Substitutions in an antibody Fv directed at a bacterial KTSC domain-containing protein

The target was a bacterial KTSC domain-containing protein: MKRLPVRSSNLSSIGYDEGVLEIEFKTRKIYQYHNVPNIVYEQLMSAQSHGKYFASNIKKSYSYSKLR

The starting Fv, with its heavy (HC) and light (LC) chains each numbered sequentially, was: VH: QVQLQESGAELVRPGASVKLSCKASGYTSTSDYMNWVKQRPGQGLEWIGNIQLYSGNTNYNQKFKDKATLTVDKSSNTAYIQLSSPTSEDSAVYYCTRDMKGISYWGQGTTLTVSA VL: DIQLTQSPALMSASPGEKVTMTCSASSSVDHVYWYQQKPRSSPKPWIYLTSKLISGVPARFSGSGSGTSYSLTISSMEAEDAATYYCQQYKNPIYTFGGGTKLELK

The two are predicted to dock like this:
């Protein structure tokens, strides 16, 4: 999945495809979050703080798979 | 191009069960939700709830949890709203809506009239 | 549950006037969405993600805000802008609408 680099203290890059939100962290770990609505991805990419948006709206709200 | 096709206007007596439909055509995704919105004459918009088209998972506004039941037929991409024990307070236009790539798509609305 | 309060509920403006209406949230939200509704018509998406204009919306419209305070501005009122405007927020999984601001041509 292609990811876009983001400016964040905790997140390195973010990608989205067909309900799968893929996040690379500054630690180089990669997680895929499942069944994420497109509106959530749009809000995340437009947020003033990607890290705060992720922590508040995504981290504990969706099932995930750890890729690395 | 996304299109939402709602069922026609309905006139029902109080207490008669009613089920309205909304068929989605065009692009669909496993993460897509169909929303239902109520607007009484001369009043504002109220979100009733939504249903994920592929899974049938639902979320409800607490105000409508005992009034509305949302279902889906995923083979036809059709969402339904069933209103239990309708009263005059349920007389309204019911919209289905769908968010997609930053755009909100709206049906034309279905007018429900509950009359004595 | 997040409540959205729109102010004013009713306002009038003459052609050429600057119009500003507000949408206040009971707690912090990430974005607000705006809809325009004219009589006997369904609401139309107008502004999304706080400040982005839907395709076809005149450039005289703008949206701004953050946290609990958001606004829609018309830089110069036109007769066709008379309508009711609704703000809306989404915070997973709940949508909330404001009560609306009715804008009339003076």
């Amino acid at each position: 999945m292609k990811r876009l680099p983001v400016r964040s203290s905790n997140l390195s890059s973010i990608g989205y495809d067909e309900g799968v939100l893929e996040i690379e962290f500054k630690t180089r770990k990669i997680y895929q979050y499942h069944n994420v609505p497109n509106i959530v991805y749009e809000q995340l990419m437009s947020a003033q703080s990607h890290g705060k948006y992720f922590a508040s709206n995504i981290k504990k709200s969706y099932s995930y798979s750890k890729l690395r | 191009q996304v299109q939402l096709q709602e069922s026609g206007a309905e006139l029902v007596r109080p207490g008669a069960s009613v089920k309205l439909s909304c068929k989605a055509s065009g692009y669909t995704s496993t993460s897509d939700y169909m929303n239902w919105v109520k607007q009484r004459p001369g009043q504002g918009l109220e979100w009733i709830g939504n249903i994920q088209l592929y899974s049938g998972n639902t979320n409800y506004n607490q105000k409508f949890k005992d009034k509305a039941t949302l279902t889906v037929d995923k083979s036809s991409n059709t969402a339904y709203i069933q209103l239990s024990s309708p009263t005059s307070e349920d007389s309204a236009v019911y919209y289905c809506t769908r968010d997609m790539k930053g755009i909100s798509y709206w049906g034309q609305g279905t007018t429900l009239t509950v009359s004595a | 549950d997040i409540q959205l309060t729109q102010s004013p509920a009713l306002m009038s403006a003459s052609p050429g006037e600057k119009v500003t209406m507000t949408c206040s949230a009971s707690s912090s939200v990430d974005h607000v969405y705006w809809y325009q509704q004219k009589p006997r018509s369904s609401p139309k998406p107008w502004i999304y993600l706080t400040s982005k204009l839907i395709s076809g919306v005149p450039a005289r419209f703008s949206g701004s805000g953050s946290g609990t305070s958001y606004s829609l501005t018309i830089s110069s009122m036109e007769a066709e802008d008379a309508a009711t405007y609704y703000c809306q927020q989404y915070k997973n999984p709940i949508y909330t609408f404001g009560g609306g601001t009715k804008l009339e041509l003076k």

All structures and binding effects were computed rather than measured, and may be mistaken.

The first mutant, LC Y90D + LC Y95N, replaced tyrosines that lay against target Ile39; LC Tyr90 also touched target Val40 and hydrogen-bonded through its backbone to target Gln43. Predicted binding was much weaker, and the starting design remained the baseline. No reliable pose emerged, but small polar residues probably suited this hydrophobic patch poorly.

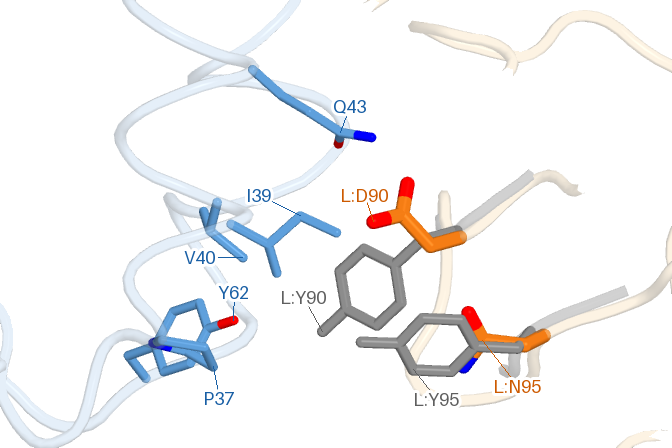
LC Y90D + LC Y95N overlaid on the starting pose near target Ile39, Val40 and Gln43, with old side chains gray, new ones orange and target residues blue. The close-ups each come from a single predicted structure, whose polar contacts are dashed; the text goes by what most predictions agree on, which may be fewer bonds.

HC I103G + LC Y90L changed LC Tyr90 again, along with an isoleucine lacking steady target contact. Predicted affinity increased, and this became the baseline. LC Leu90 kept the backbone bond and packed against target Ile39 and Gln43. HC Gly103 made no steady contact, but HC Asp32, Gln52 and Asp99 now reached target Asn38, Asn35 and Ile39, respectively. Leucine's nonpolar fit or glycine's flexibility could have been responsible.

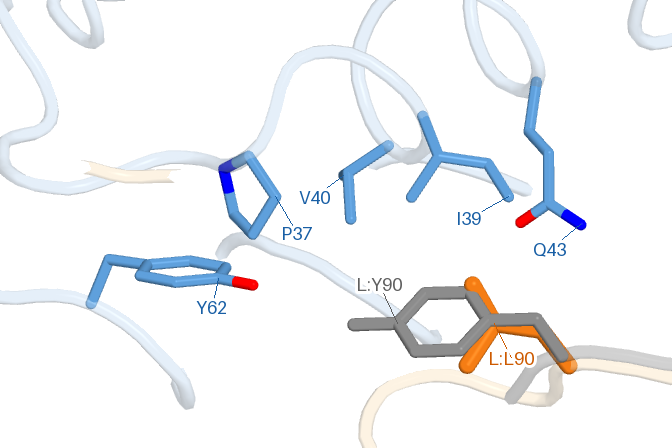
LC Y90L beside target Ile39, Val40 and Gln43.

LC H31S + LC L49S altered residues resting on target Gln43 and Ser46, the leucine also reaching Glu42. The pair was predicted to be severely damaging and was dropped. Both serines only grazed the target, and LC Tyr33 lost its hydrogen bond to target Gln43. Serine was probably too short to cover this helix.

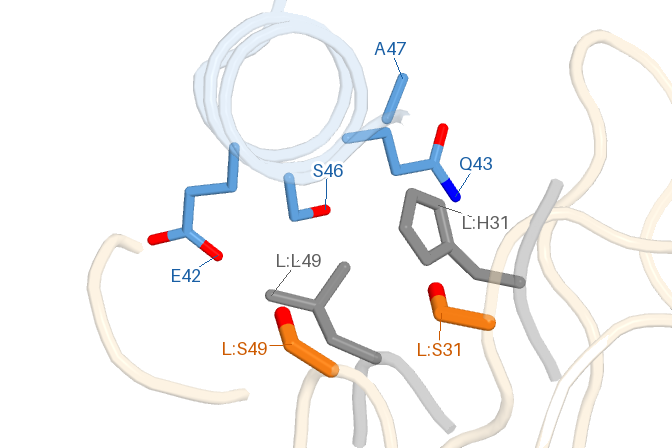
LC H31S + LC L49S with target Glu42, Gln43 and Ser46.

In HC L53P + LC H31F, the original leucine had no stable contact, while the histidine both packed on the helix and bonded to the backbone of target Gln43. Predicted binding was stronger, and both substitutions were kept. LC Phe31 gave up that bond but covered target Gln43, Ser46, Ala47 and Tyr53, and LC Asp30 gained a bond to target Asn57. Broader ring packing was a plausible cause, although the proline may have helped indirectly.

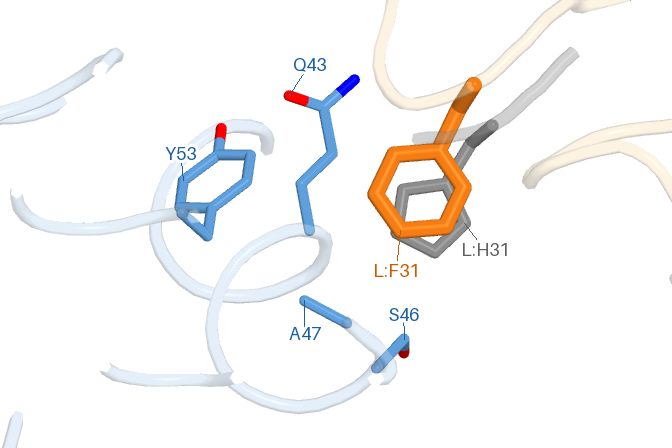
LC H31F among target Gln43, Ser46, Ala47 and Tyr53.

HC G102K + LC K91N replaced a glycine whose backbone bonded to target Glu42 and a lysine bonded to target Asn57. Predicted affinity was essentially unchanged, so the baseline stood. Both bonds disappeared, perhaps offset by new packing of HC Lys101 against target Asn38.

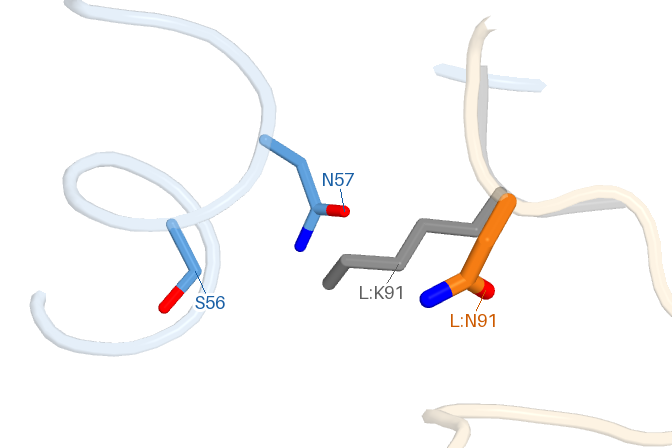
LC K91N near target Ser56 and Asn57.

Next came HC Y54I + LC D30Q. The tyrosine had touched target Asn35, and the aspartate target Tyr53 and Asn57. The substitutions were predicted to be tolerated but were not retained. Both new residues preserved the packing, while the bond to target Asn57 was lost, suggesting it was dispensable.

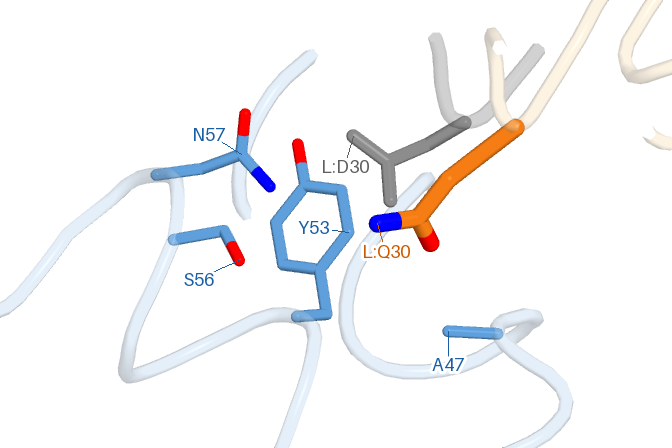
LC D30Q beside target Tyr53 and Asn57.

HC Q52R + LC F31V exchanged a glutamine bonded to the backbone of target Asn35 and the ring lying between target Gln43 and Tyr53. Predicted affinity decreased sharply, and the mutant was discarded. HC Arg52 kept the bond, whereas LC Val31 reached only target Gln43, making loss of the ring the likelier cause.

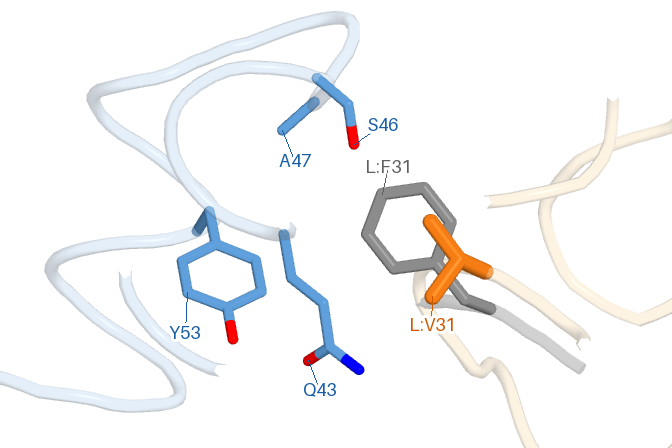
LC F31V with target Gln43, Ser46, Ala47 and Tyr53.

HC S29E + LC N92S involved marginal contacts, the serine's with target Glu18 and Asn38 and the asparagine's with target Ser61 and Tyr62. Predicted binding stayed about level, and neither substitution was adopted. HC Glu29 lay against target Glu18, and LC Ser92 had no lasting contact. These positions apparently contributed little.

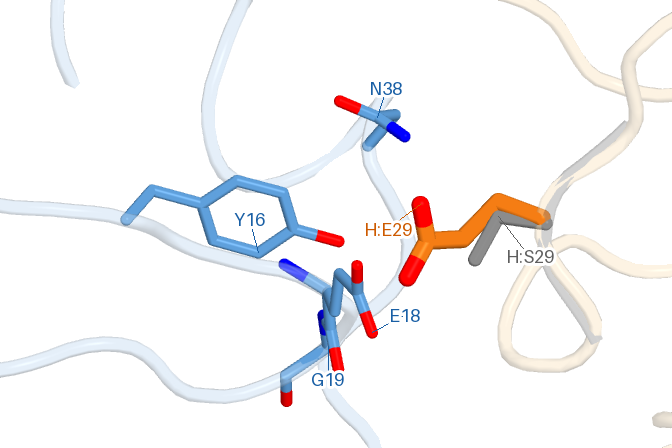
HC S29E near target Glu18 and Asn38.

LC D30E + LC F31L changed neighbors that both touched target Tyr53, the aspartate also bonding to target Asn57. Predicted binding was far weaker than that of the baseline, which stayed in place. LC Glu30 lost the bond, and LC Leu31 no longer reached target Ala47 or Tyr53. Because losing that bond had been tolerated earlier, the missing aromatic face probably mattered more.

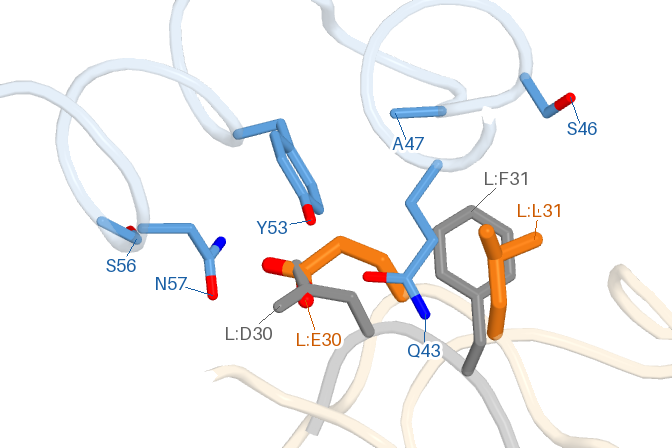
LC D30E + LC F31L with target Gln43, Ala47, Tyr53 and Asn57.

HC D32L + HC G102R replaced an aspartate bonded to the backbone and side chain of target Asn38, and the glycine bonded to target Glu42. A large decrease in predicted affinity ruled the pair out. HC Leu32 merely brushed target Asn38, and HC Arg102 found no steady partner. Since lysine had been tolerated at HC 102, leucine's inability to hydrogen-bond through its side chain was the likelier explanation.

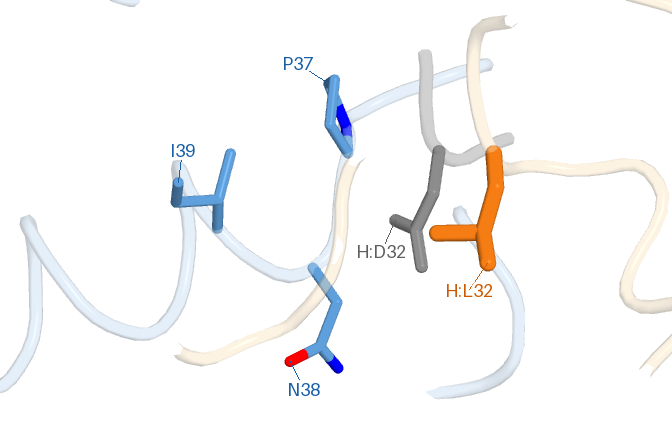
HC D32L beside target Pro37, Asn38 and Ile39.

In HC Y54S + LC P93L, the tyrosine had rested on target Asn35, and the proline had no consistent contact. The combination was predicted to be advantageous and became the baseline. HC Ser54 hydrogen-bonded to target Asn35, and LC Leu93 packed against target Pro37. Either gain may have outweighed the lost bond between HC Asp32 and the side chain of target Asn38.

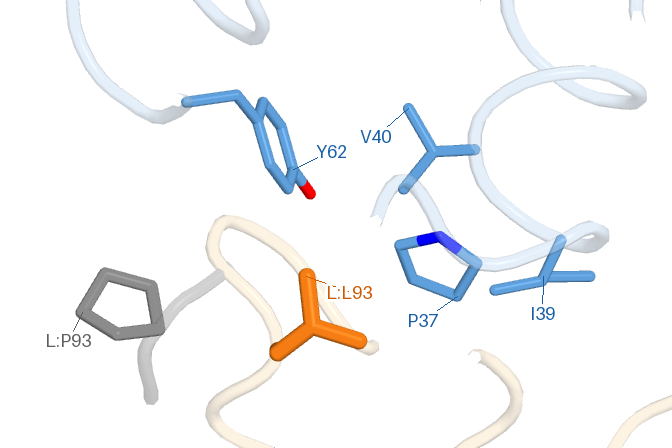
LC P93L near target Pro37, Ile39 and Val40.

LC F31W + LC K91I altered the ring now covering target Gln43, Ser46 and Ala47, and the lysine bonded to target Asn57. Predicted affinity hardly moved, and the baseline was kept. LC Trp31 held those contacts and added target Tyr53, while LC Ile91 disengaged. This was consistent with a preference for aromatic residues at LC 31.

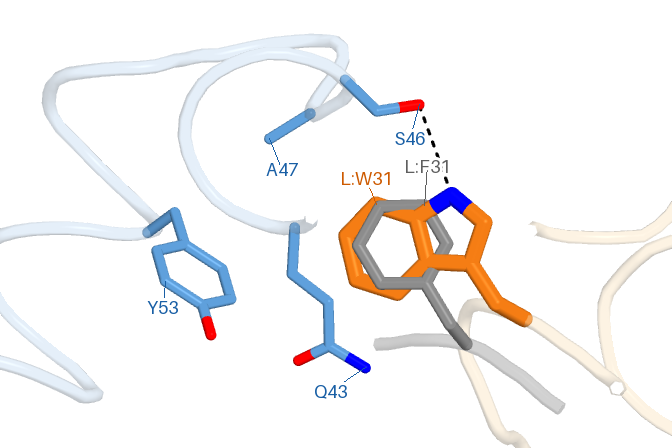
LC F31W among target Gln43, Ser46, Ala47 and Tyr53.

HC S29R + LC L93M replaced a serine skimming target Glu18 and Gly19 and the leucine on target Pro37. The predicted effect was neutral, and neither was carried forward. HC Arg29 packed against target Tyr16, Glu18 and Asn38, and LC Met93 against target Pro37 and Ile39. The contacts did not explain the lack of benefit.

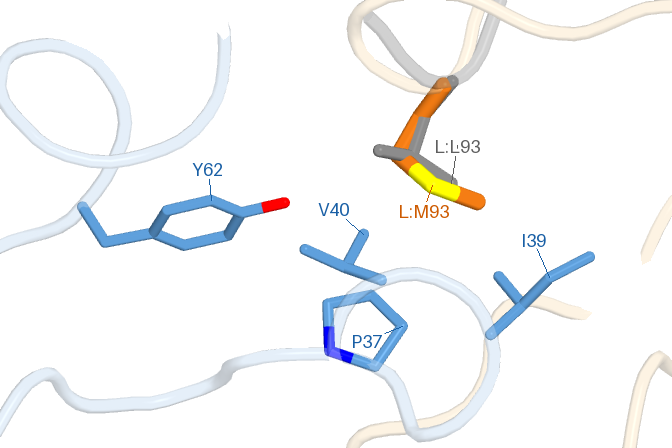
LC L93M beside target Pro37 and Ile39.

HC Y27K + HC D32I changed residues hydrogen-bonded to target Glu18 and the backbone of target Asn38, respectively. This mutant was predicted to be highly damaging and was set aside. Neither new residue held a contact. The result again suggested that HC 32 needed a polar group, although loss of the tyrosine could also have contributed.

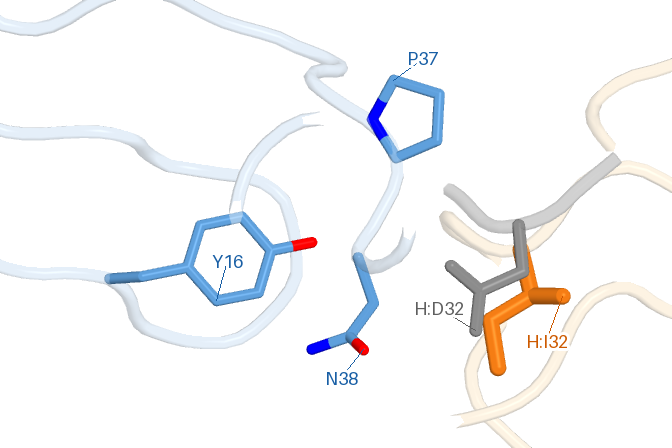
HC D32I with target Tyr16, Pro37 and Asn38.

In LC Y33R + LC L49M, the tyrosine had touched target Ile39 and bonded to Gln43, while the leucine had covered target Gln43 and Ser46. Predicted affinity decreased greatly, leaving the baseline unchanged. LC Arg33 formed a salt bridge with target Glu42, and LC Met49 also shifted onto that residue. The charge pair apparently could not replace the original contacts.

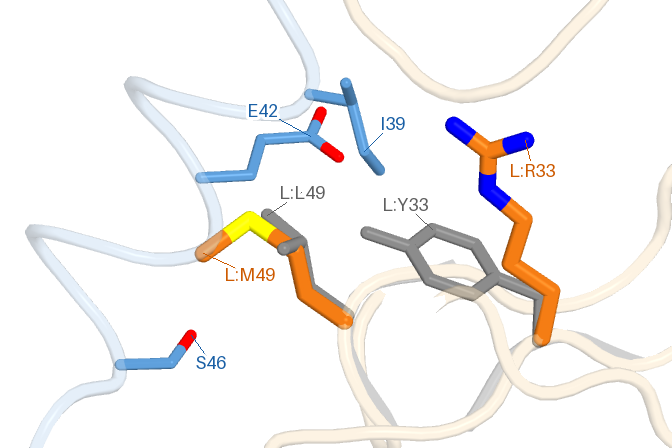
LC Y33R + LC L49M near target Ile39, Glu42 and Ser46, with the previous binder overlaid on the new pose.

HC S31E + HC D99S exchanged a serine that bonded to target Tyr16 and touched Asn35, and an aspartate lying against target Ile39. Predicted binding was similar, so the pair was not kept. HC Glu31 bonded to target Tyr16, Gly19 and Asn38, and HC Ser99 still touched target Ile39. Loss of the bond from HC Tyr27 to target Glu18 may have cancelled the gains.

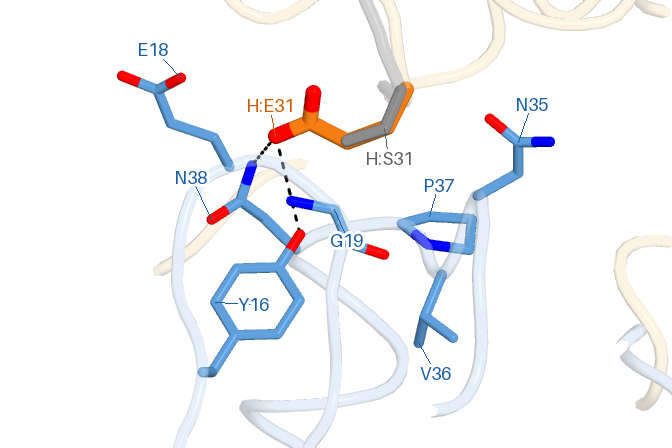
HC S31E among target Tyr16, Glu18, Gly19 and Asn38.

HC M100K + LC L49V replaced a methionine grazing target Asn38 and Glu42 and the leucine on target Gln43 and Ser46. The changes were predicted to be tolerated, without displacing the baseline. HC Lys100 remained peripheral, and LC Val49 retained contact with target Ser46, suggesting that a smaller nonpolar residue sufficed.

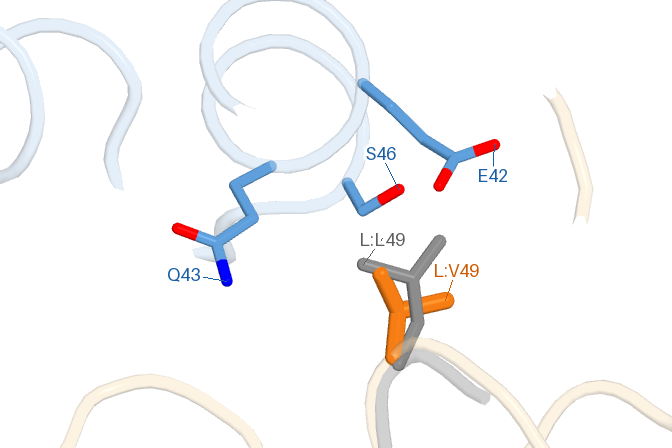
LC L49V with target Glu42, Gln43 and Ser46.

The best design carried HC L53P + HC Y54S + HC I103G + LC H31F + LC Y90L + LC P93L. Its interface was confidently modelled, and its predicted binding was much stronger than the starting Fv's. Its sequence was: VH: QVQLQESGAELVRPGASVKLSCKASGYTSTSDYMNWVKQRPGQGLEWIGNIQPSSGNTNYNQKFKDKATLTVDKSSNTAYIQLSSPTSEDSAVYYCTRDMKGGSYWGQGTTLTVSA VL: DIQLTQSPALMSASPGEKVTMTCSASSSVDFVYWYQQKPRSSPKPWIYLTSKLISGVPARFSGSGSGTSYSLTISSMEAEDAATYYCQQLKNLIYTFGGGTKLELK

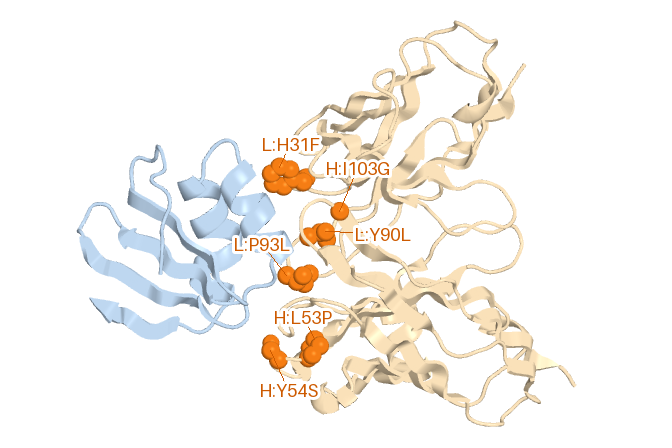
The final complex, with the target pale blue, the binder pale orange and side chains differing from the start as orange spheres.

Because substitutions came in pairs, preferences at single positions remained inferences. The predictions favored an aromatic residue at LC 31 over target Gln43, Ser46 and Ala47, and tyrosine at LC 33 against target Ile39 and Gln43. They also favored nonpolar side chains at LC 49, 90 and 93, facing target Ser46, Ile39 and Pro37, respectively. Hydrogen bonding suited the other chain, with HC Tyr27, Ser31 and Asp32 meeting target Glu18, Tyr16 and Asn38, and HC Gln52 and Ser54 meeting target Asn35. Bonds to target Asn57 and extra contacts from HC 29 appeared to matter little. The predictions disfavored mutants with small or aliphatic residues at LC 31, hydrophobic residues at HC 32, arginine at LC 33, or small polar residues at both LC 90 and LC 95.